# A minibinder against an Actinomycetota response regulator

A histidine, flanked on its helix by a valine and arginines, marks the binding site on this target, a response regulator transcription factor from Actinomycetota. Nearby lies a loop of phenylalanines and glycines. The 67-residue minibinder meets this surface with helices 1 and 3. All structures and binding effects here are computed predictions, with no experimental measurement behind them.

Target sequence: MADIVIVTDRPEDLWGLKNGLETGGHRVVLTTTGPGPSDADPGVVIVDAVKDLTRGRDNCRSVRAASPRAPLLALVAAETLDAVGPDWEIDSFLLDPVAIPEALARIRIALGSQVMESAGTVRVGDLAVDPTTYQVRLRGRPLDLTYKEFQLLFFLAQRPGRVYSRQQLLQEVWGYDFFGGTRTVDVHVRRLRAKLGAEHENMIATIRNVGYKLESHRTR

Starting binder: MSEDEMERALDRVTREMRKVKNKEEAKRLMKEVKELYEEAKRAGFKDMVEIAEDYLEGLKKLEKKFQ

Predicted starting complex, target first:
Amino acid sequence: MADIVIVTDRPEDLWGLKNGLETGGHRVVLTTTGPGPSDADPGVVIVDAVKDLTRGRDNCRSVRAASPRAPLLALVAAETLDAVGPDWEIDSFLLDPVAIPEALARIRIALGSQVMESAGTVRVGDLAVDPTTYQVRLRGRPLDLTYKEFQLLFFLAQRPGRVYSRQQLLQEVWGYDFFGGTRTVDVHVRRLRAKLGAEHENMIATIRNVGYKLESHRTR
Amino acid sequence: MSEDEMERALDRVTREMRKVKNKEEAKRLMKEVKELYEEAKRAGFKDMVEIAEDYLEGLKKLEKKFQ
Repeated sequence: MADIVIVTDRPEDLWGLKNGLETGGHRVVLTTTGPGPSDADPGVVIVDAVKDLTRGRDNCRSVRAASPRAPLLALVAAETLDAVGPDWEIDSFLLDPVAIPEALARIRIALGSQVMESAGTVRVGDLAVDPTTYQVRLRGRPLDLTYKEFQLLFFLAQRPGRVYSRQQLLQEVWGYDFFGGTRTVDVHVRRLRAKLGAEHENMIATIRNVGYKLESHRTR
Repeated sequence: MSEDEMERALDRVTREMRKVKNKEEAKRLMKEVKELYEEAKRAGFKDMVEIAEDYLEGLKKLEKKFQ
């Protein structure tokens, strides 16, 4: 259900890919120059880099500059996959010869990733907390949190630098009529720190005899 | 049972604590948490053991409020 632009200097070789994606429900345009002006606001861009890696890389970078938010995939040969790196600024790749079910799956994943960073995302330094998807990212990498770990982190992230007592955290995250003790808070802070990793664990600070806060990573 | 599954079970217990209206309901939750405690011990999940102990202490206090 998305418009797809395939940037290629060999369109005859990619008619099969075009037809397969169209059968999958997409509108597909083959072009030699990339997405056009605003009248071609693509859902996904695929850049053919099979025959010319240098031109393919340059086309990927040009597409990213012109369409910074559009998912971008590079089509590459398996033999030359080693040349693809972060400097291509792509979201994913497809291997030539293309399996249509794989291409459709990677397009669906790329479109889903585009919408995962929603309105209401809270950012504190390298940390991004999305309350609508329950996802947390640290320098773009997802963290695998339990629901309670997420709730605690999100609560702290909404007011960075503010210190909350253990009892306040119990009330706000576990609920007003929770009868458990403050040990549960301490254990969850310990688990969050472990998941943040050694470089970022100090984002959750203990304020002795007071409680906990979250703030931007410090350079100590 | 994974640590995530145990935490989801404890989260459900947390929601059910809010609905407890009598001693028998508190005892039922205590039995459930005790089972999670024993399973966490067998699996070596030390964090879950600490949390389950904390929940059991809280449920004992809750039970006493109904008599």

Each mutant is built on, and compared with, the template, meaning the best design so far. Mutations are always in the binder.

## Helix 3 along the glycine loop and arginines

For the D54E, Y55I mutant, we'd expect weaker binding than the template's. Binder D54 hydrogen-bonds to the target's G181 backbone and to T184, while the longer glutamate bonds to the backbone of T182 and R183 instead. Binder Y55 rests against target F178, whereas isoleucine only grazes F179. Either change could be responsible.

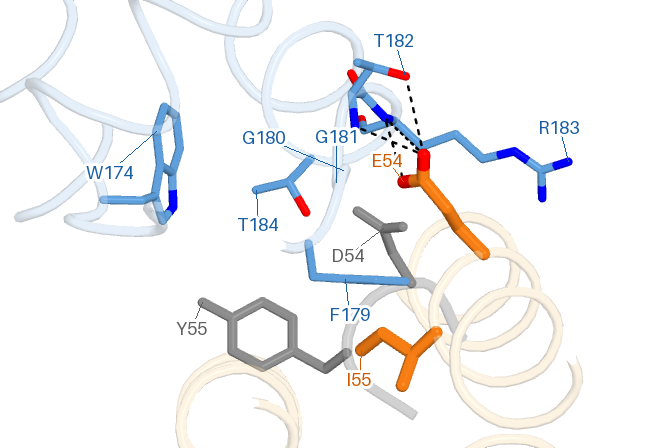
D54E and Y55I near target F179, G181, R183 and T184, with old side chains gray, new ones orange and target residues blue. Throughout, dashed lines are the polar contacts of just the one model drawn; the description keeps to bonds found in a majority of the models.

In the D47W mutant, predicted recognition of the target is poorer. Tryptophan keeps the aspartate's packing against target V187 and R191 but cannot form its salt bridges to R190 and R191. Binder E7 also loses hold of target H188. Bulk seems a poor substitute for charge beside these arginines.

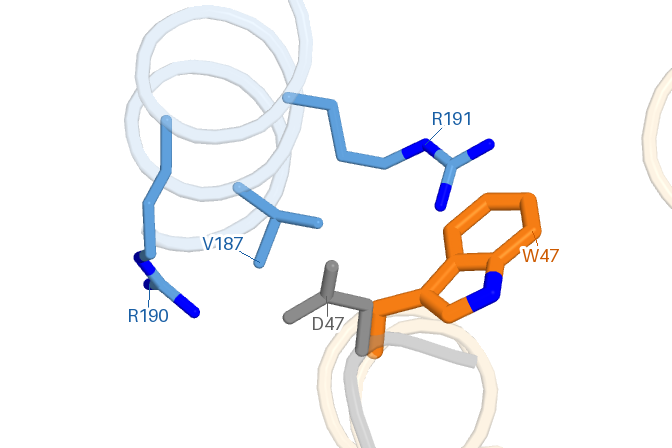
D47W with target V187, R190 and R191.

M48Y with D54R gives a predicted loss of affinity. Tyrosine 48 reaches target V187, where methionine only brushed R191. Arginine 54 lies against target G180 and G181 without the aspartate's hydrogen bonds, and the binder shifts. A positive charge near target R183 may be unwelcome, though the mutations are not tested separately.

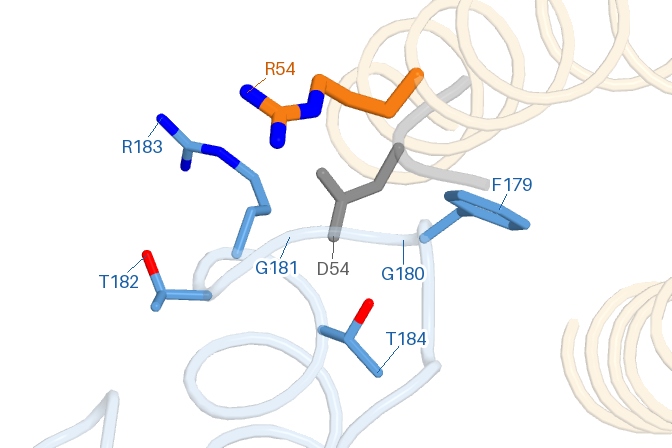
D54R beside target G180, G181, R183 and T184.

With Y55F, we'd expect binding to be weaker. Without the hydroxyl, the ring no longer rests on target F178 and only skims Y176, and binder D54 loses a hydrogen bond to target T184. The hydroxyl may help position the ring.

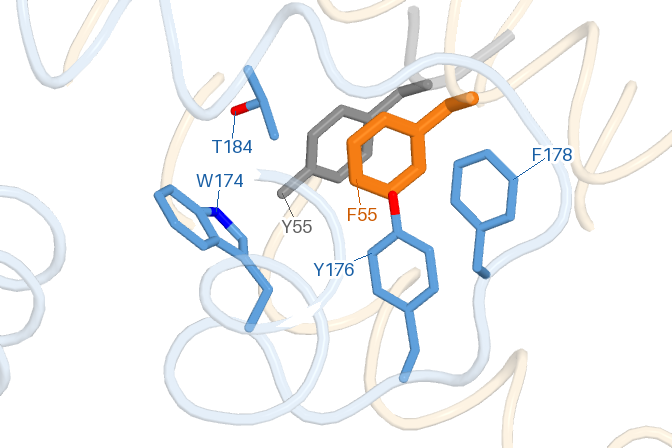
Y55F among target W174, Y176, F178 and T184.

## The histidine and its surroundings

In the E7K mutant, predicted recognition is far poorer. Binder E7 hydrogen-bonds to target T146 and H188, lies against K148 and pairs with R191. With lysine, the model cannot place the binder reliably, plausibly because a positive charge now faces basic neighbors.

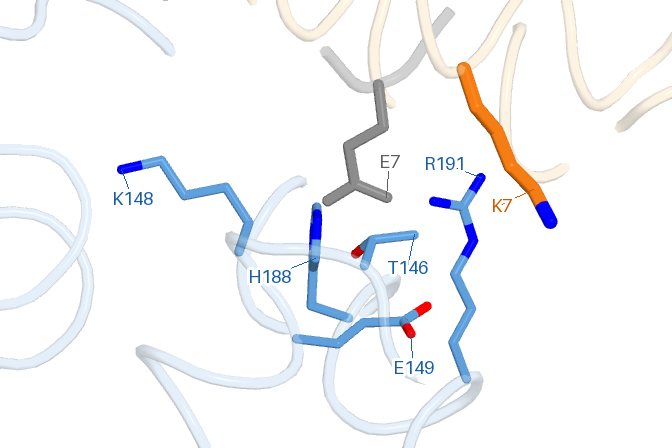
E7K with target T146, K148, H188 and R191.

E50Y with D54Q leaves predicted affinity about level, and the template stays. Tyrosine 50 trades packing on target V187 and a salt bridge to R190 for packing on R183. Of the aspartate's contacts, glutamine 54 keeps only the bond to the target's G181 backbone. New salt bridges from binder D4 to target R191 and K195 may offset the losses.

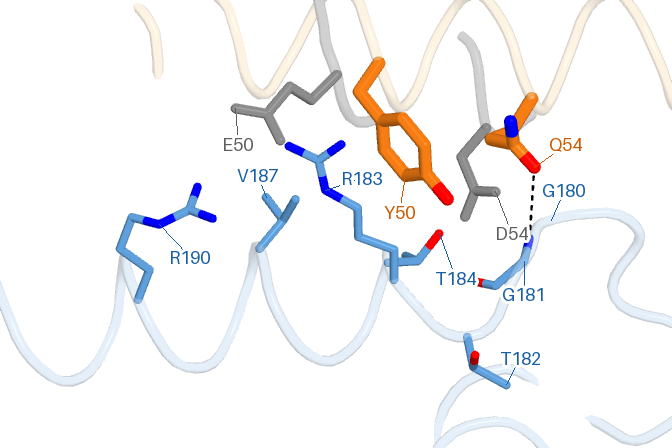
E50Y and D54Q near target G181, R183, T184, V187 and R190.

## Helix 1 beside the aromatic loop

For R18V, we'd expect much stronger binding, and this mutant becomes the template. Arginine and valine both lie against target D177, so the local contacts do not explain the gain. Farther away, binder E3 settles against target R191 and binder D4 forms a salt bridge with it, although D4 also nears target E149 and binder D54 loses a hydrogen bond to T184. The smaller side chain may let helix 1 seat differently.

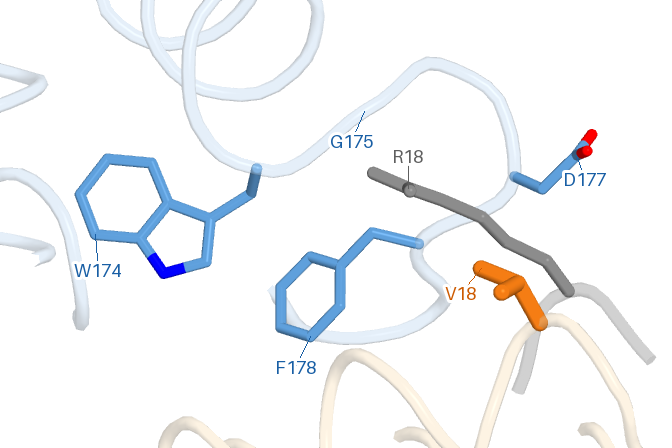
R18V beside target W174, G175, D177 and F178.

## Around H188 and V187

In the E7D, I51T mutant, predicted recognition is poorer. Aspartate 7 still hydrogen-bonds to target T146 and H188, but stops packing on H188 and sits near the like-charged E149. Threonine 51 only skims target V187 and H188, which isoleucine covered. Both side chains may be too small, but their effects cannot be separated.

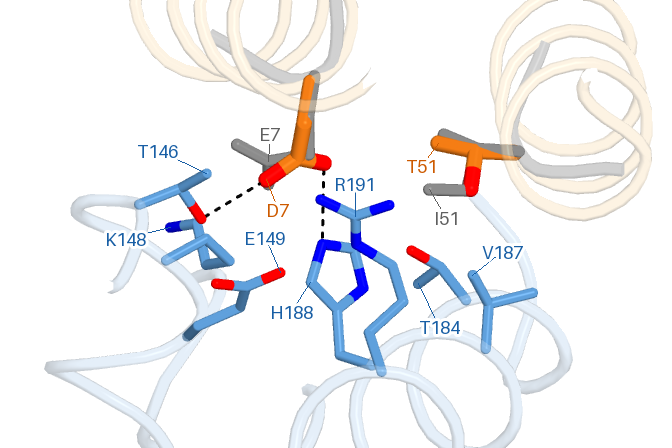
E7D and I51T near target T146, E149, V187 and H188.

E7K with N22S brings a large predicted loss of affinity. Here lysine keeps the glutamate's hydrogen bonds to target T146 and H188, but binder D11 loses its salt bridge to target K148. Binder position 22, in a loop, has no lasting target contact either way. Given the earlier E7K result, the charge reversal is the likely cause.

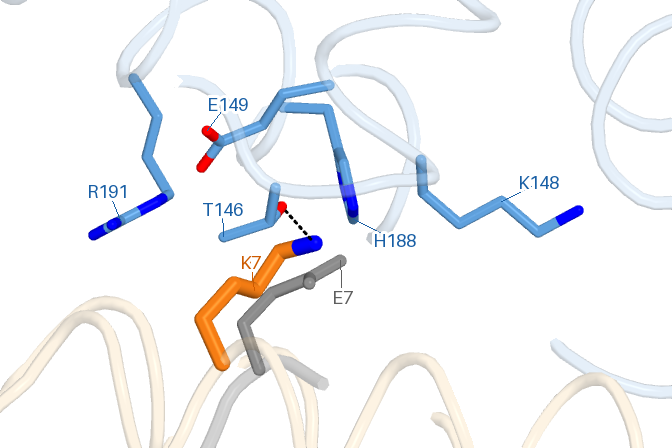
E7K facing target T146, K148, E149, H188 and R191.

For D47P, we'd expect weaker binding. Proline gives up the salt bridges to target R190 and R191 and only grazes V187. Lacking a backbone NH, it could also disturb helix 3, but what it shares with the earlier tryptophan is the missing negative charge.

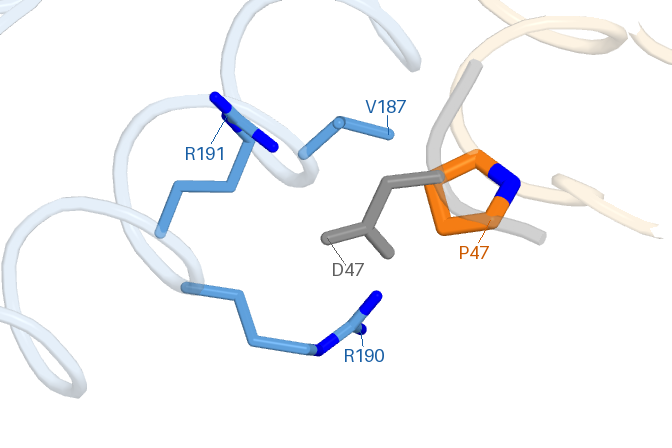
D47P beside target V187, R190 and R191.

In the M17W, I51L mutant, predicted recognition improves, and both mutations pass into the template. Tryptophan 17 lies on target F179, where methionine touched F178 and F179. Leucine 51 keeps target H188 and exchanges V187 for T184. Binder T14 gains contact with target F179 and binder D54 regains its hydrogen bond to T184, while binder D11 loses its salt bridge to target K148. A snugger fit around the loop may explain the gain, which neither mutation can claim alone.

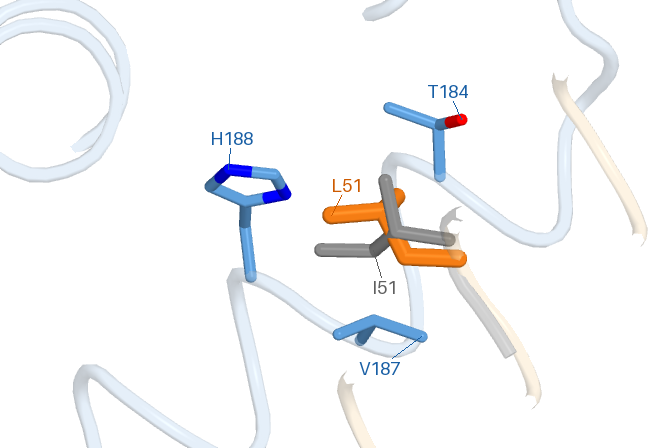
I51L with target T184, V187 and H188.

## The rim and the arginine face

E57D leaves predicted affinity essentially unchanged and is not kept. The shorter acid loses the salt bridge to target R183. Binder E53 and D54 also pair with that arginine in the template, which may make this contact dispensable.

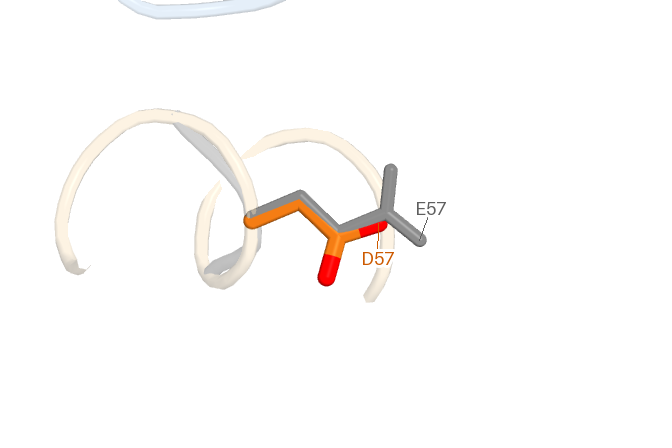
E57D, with the old binder overlaid on the new pose and no target residue near enough to draw.

For L10M, we'd expect binding on par with the template's, so leucine stays. Neither side chain holds a steady contact with the target. The binder shifts, with its D4 leaving target T146 and its E7 pairing with target R191, at no clear net cost.

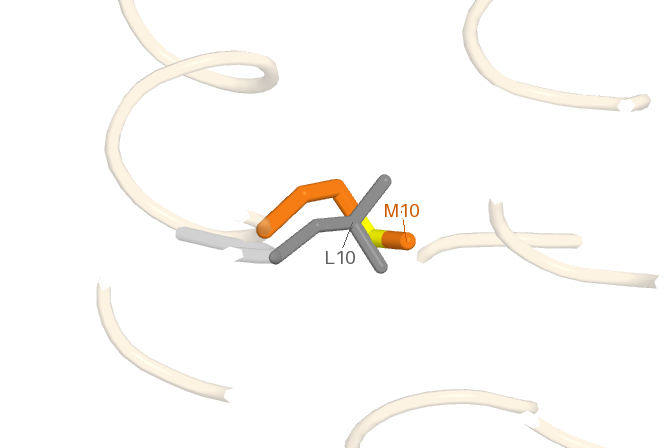
L10M, with the old binder superimposed on the new pose and no target residue within drawing range.

In the E50D, Y55K mutant, predicted recognition is far poorer. In the template, binder E50 touches target V187 and pairs with R190, while binder Y55 lies against target F178 and F179. The mutant yields no trustworthy docking arrangement. Swapping a ring for a charge against the phenylalanines is a plausible cause, though the shorter acid may contribute.

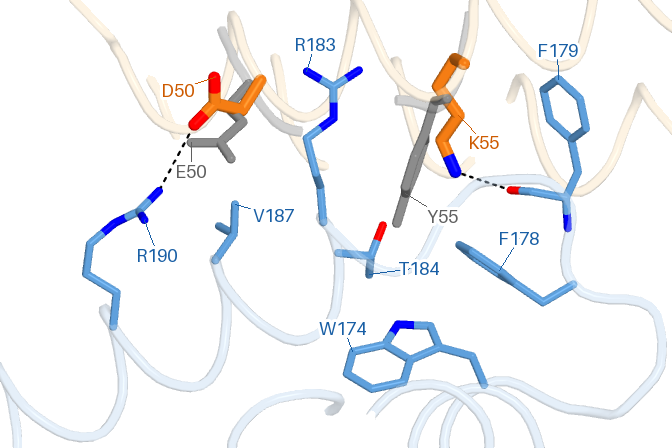
E50D and Y55K near target F178, F179, V187 and R190.

D4Y comes out about even in predicted affinity and is not adopted. Binder D4 pairs with target R191 and K195 but also sits near the acidic D144 and E149. Tyrosine gives up attraction and repulsion alike and hydrogen-bonds to D144. Binder E7 takes over the salt bridges while losing its hydrogen bonds to target T146 and H188, so these changes may cancel.

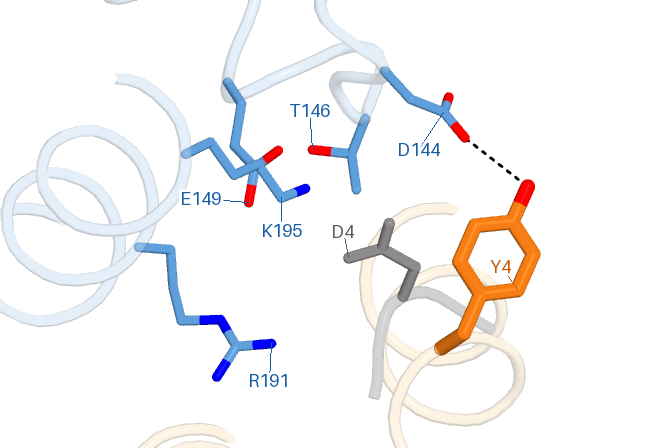
D4Y among target D144, T146, E149, R191 and K195.

For E50F, we'd expect weaker binding. Phenylalanine loses the salt bridge to target R190 and only brushes R183 and V187, and binder D54 loosens its grip on target R183 and T184. Tyrosine here was tolerated alongside D54Q on an earlier template, so the cost of losing this acid may depend on context.

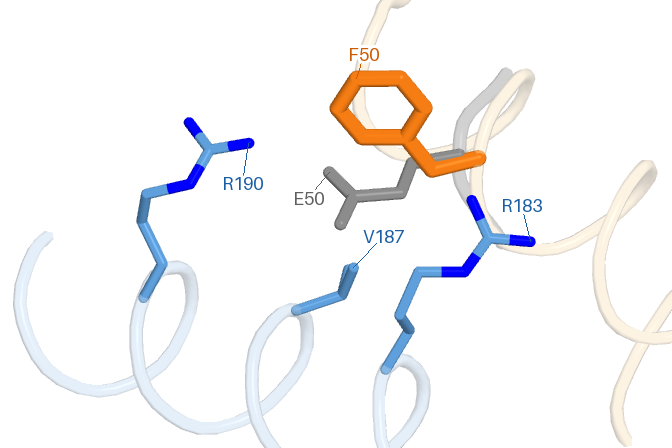
E50F with target R183, V187 and R190.

In the R8S, E57D mutant, predicted recognition roughly matches the template's, and neither mutation is kept. Arginine and serine at position 8 both merely graze target T146. This time aspartate 57 retains the salt bridge to target R183, and binder D11 regains its bridge to target K148, without evident benefit.

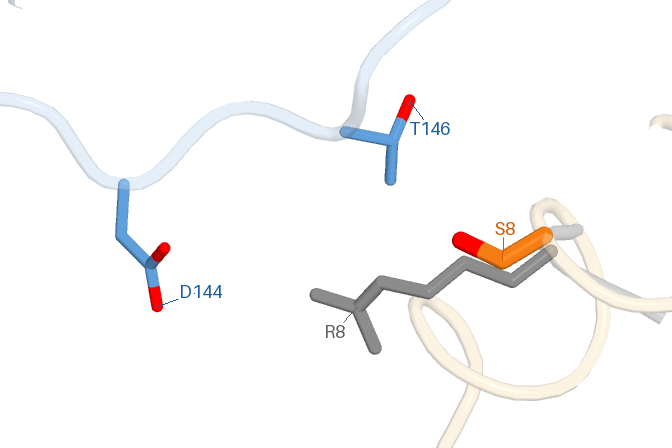
R8S near target D144 and T146.

E3D with R8K yields about the same predicted affinity, and the template stands. Aspartate 3 preserves the salt bridge to target R191, and lysine 8 rests on target T146, which arginine only skimmed. Both mutations conserve charge at the rim, which may be why they matter little.

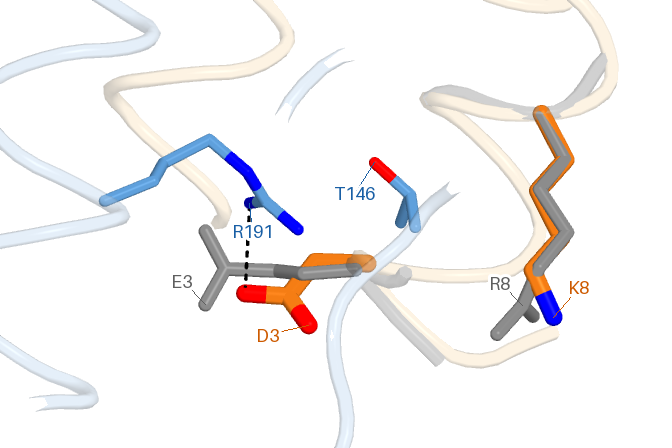
E3D and R8K with target T146 and R191, the old binder overlaid on the new pose.

## The resulting complex

The best design carries M17W, R18V and I51L. It is predicted to bind far better than the starting binder, and its interface is modelled with confidence.

Final binder: MSEDEMERALDRVTREWVKVKNKEEAKRLMKEVKELYEEAKRAGFKDMVELAEDYLEGLKKLEKKFQ

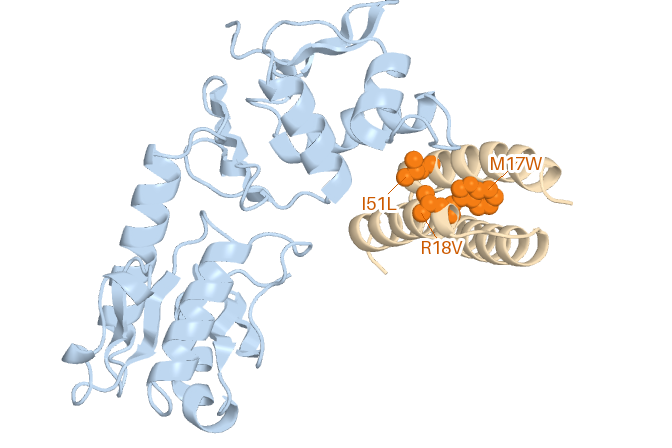
The whole final complex, with the target pale blue, the binder pale orange and side chains that differ from the start as orange spheres.

## What this target wants

The predictions favor acidic side chains facing the target's basic surface. That means glutamate at binder position 7, against target T146 and H188, and aspartate at 47, beside R190. They also support keeping binder E50 near target R190, and binder D54 against the glycine loop and T184, although one mutant replaces both without clear cost.

Around target F178 and F179, the predictions favor tyrosine at binder position 55. Valine at 18 gives the largest predicted gain, for reasons the contacts leave unclear. Tryptophan at 17, on F179, and leucine at 51, on T184 and H188, are favored as a pair.

Binder positions 3, 4, 8, 10 and 57 tolerate the substitutions tried. The predictions argue most strongly against lysine at 7 and the E50D, Y55K combination. They also disfavor tryptophan or proline at 47, and phenylalanine at 50 or 55.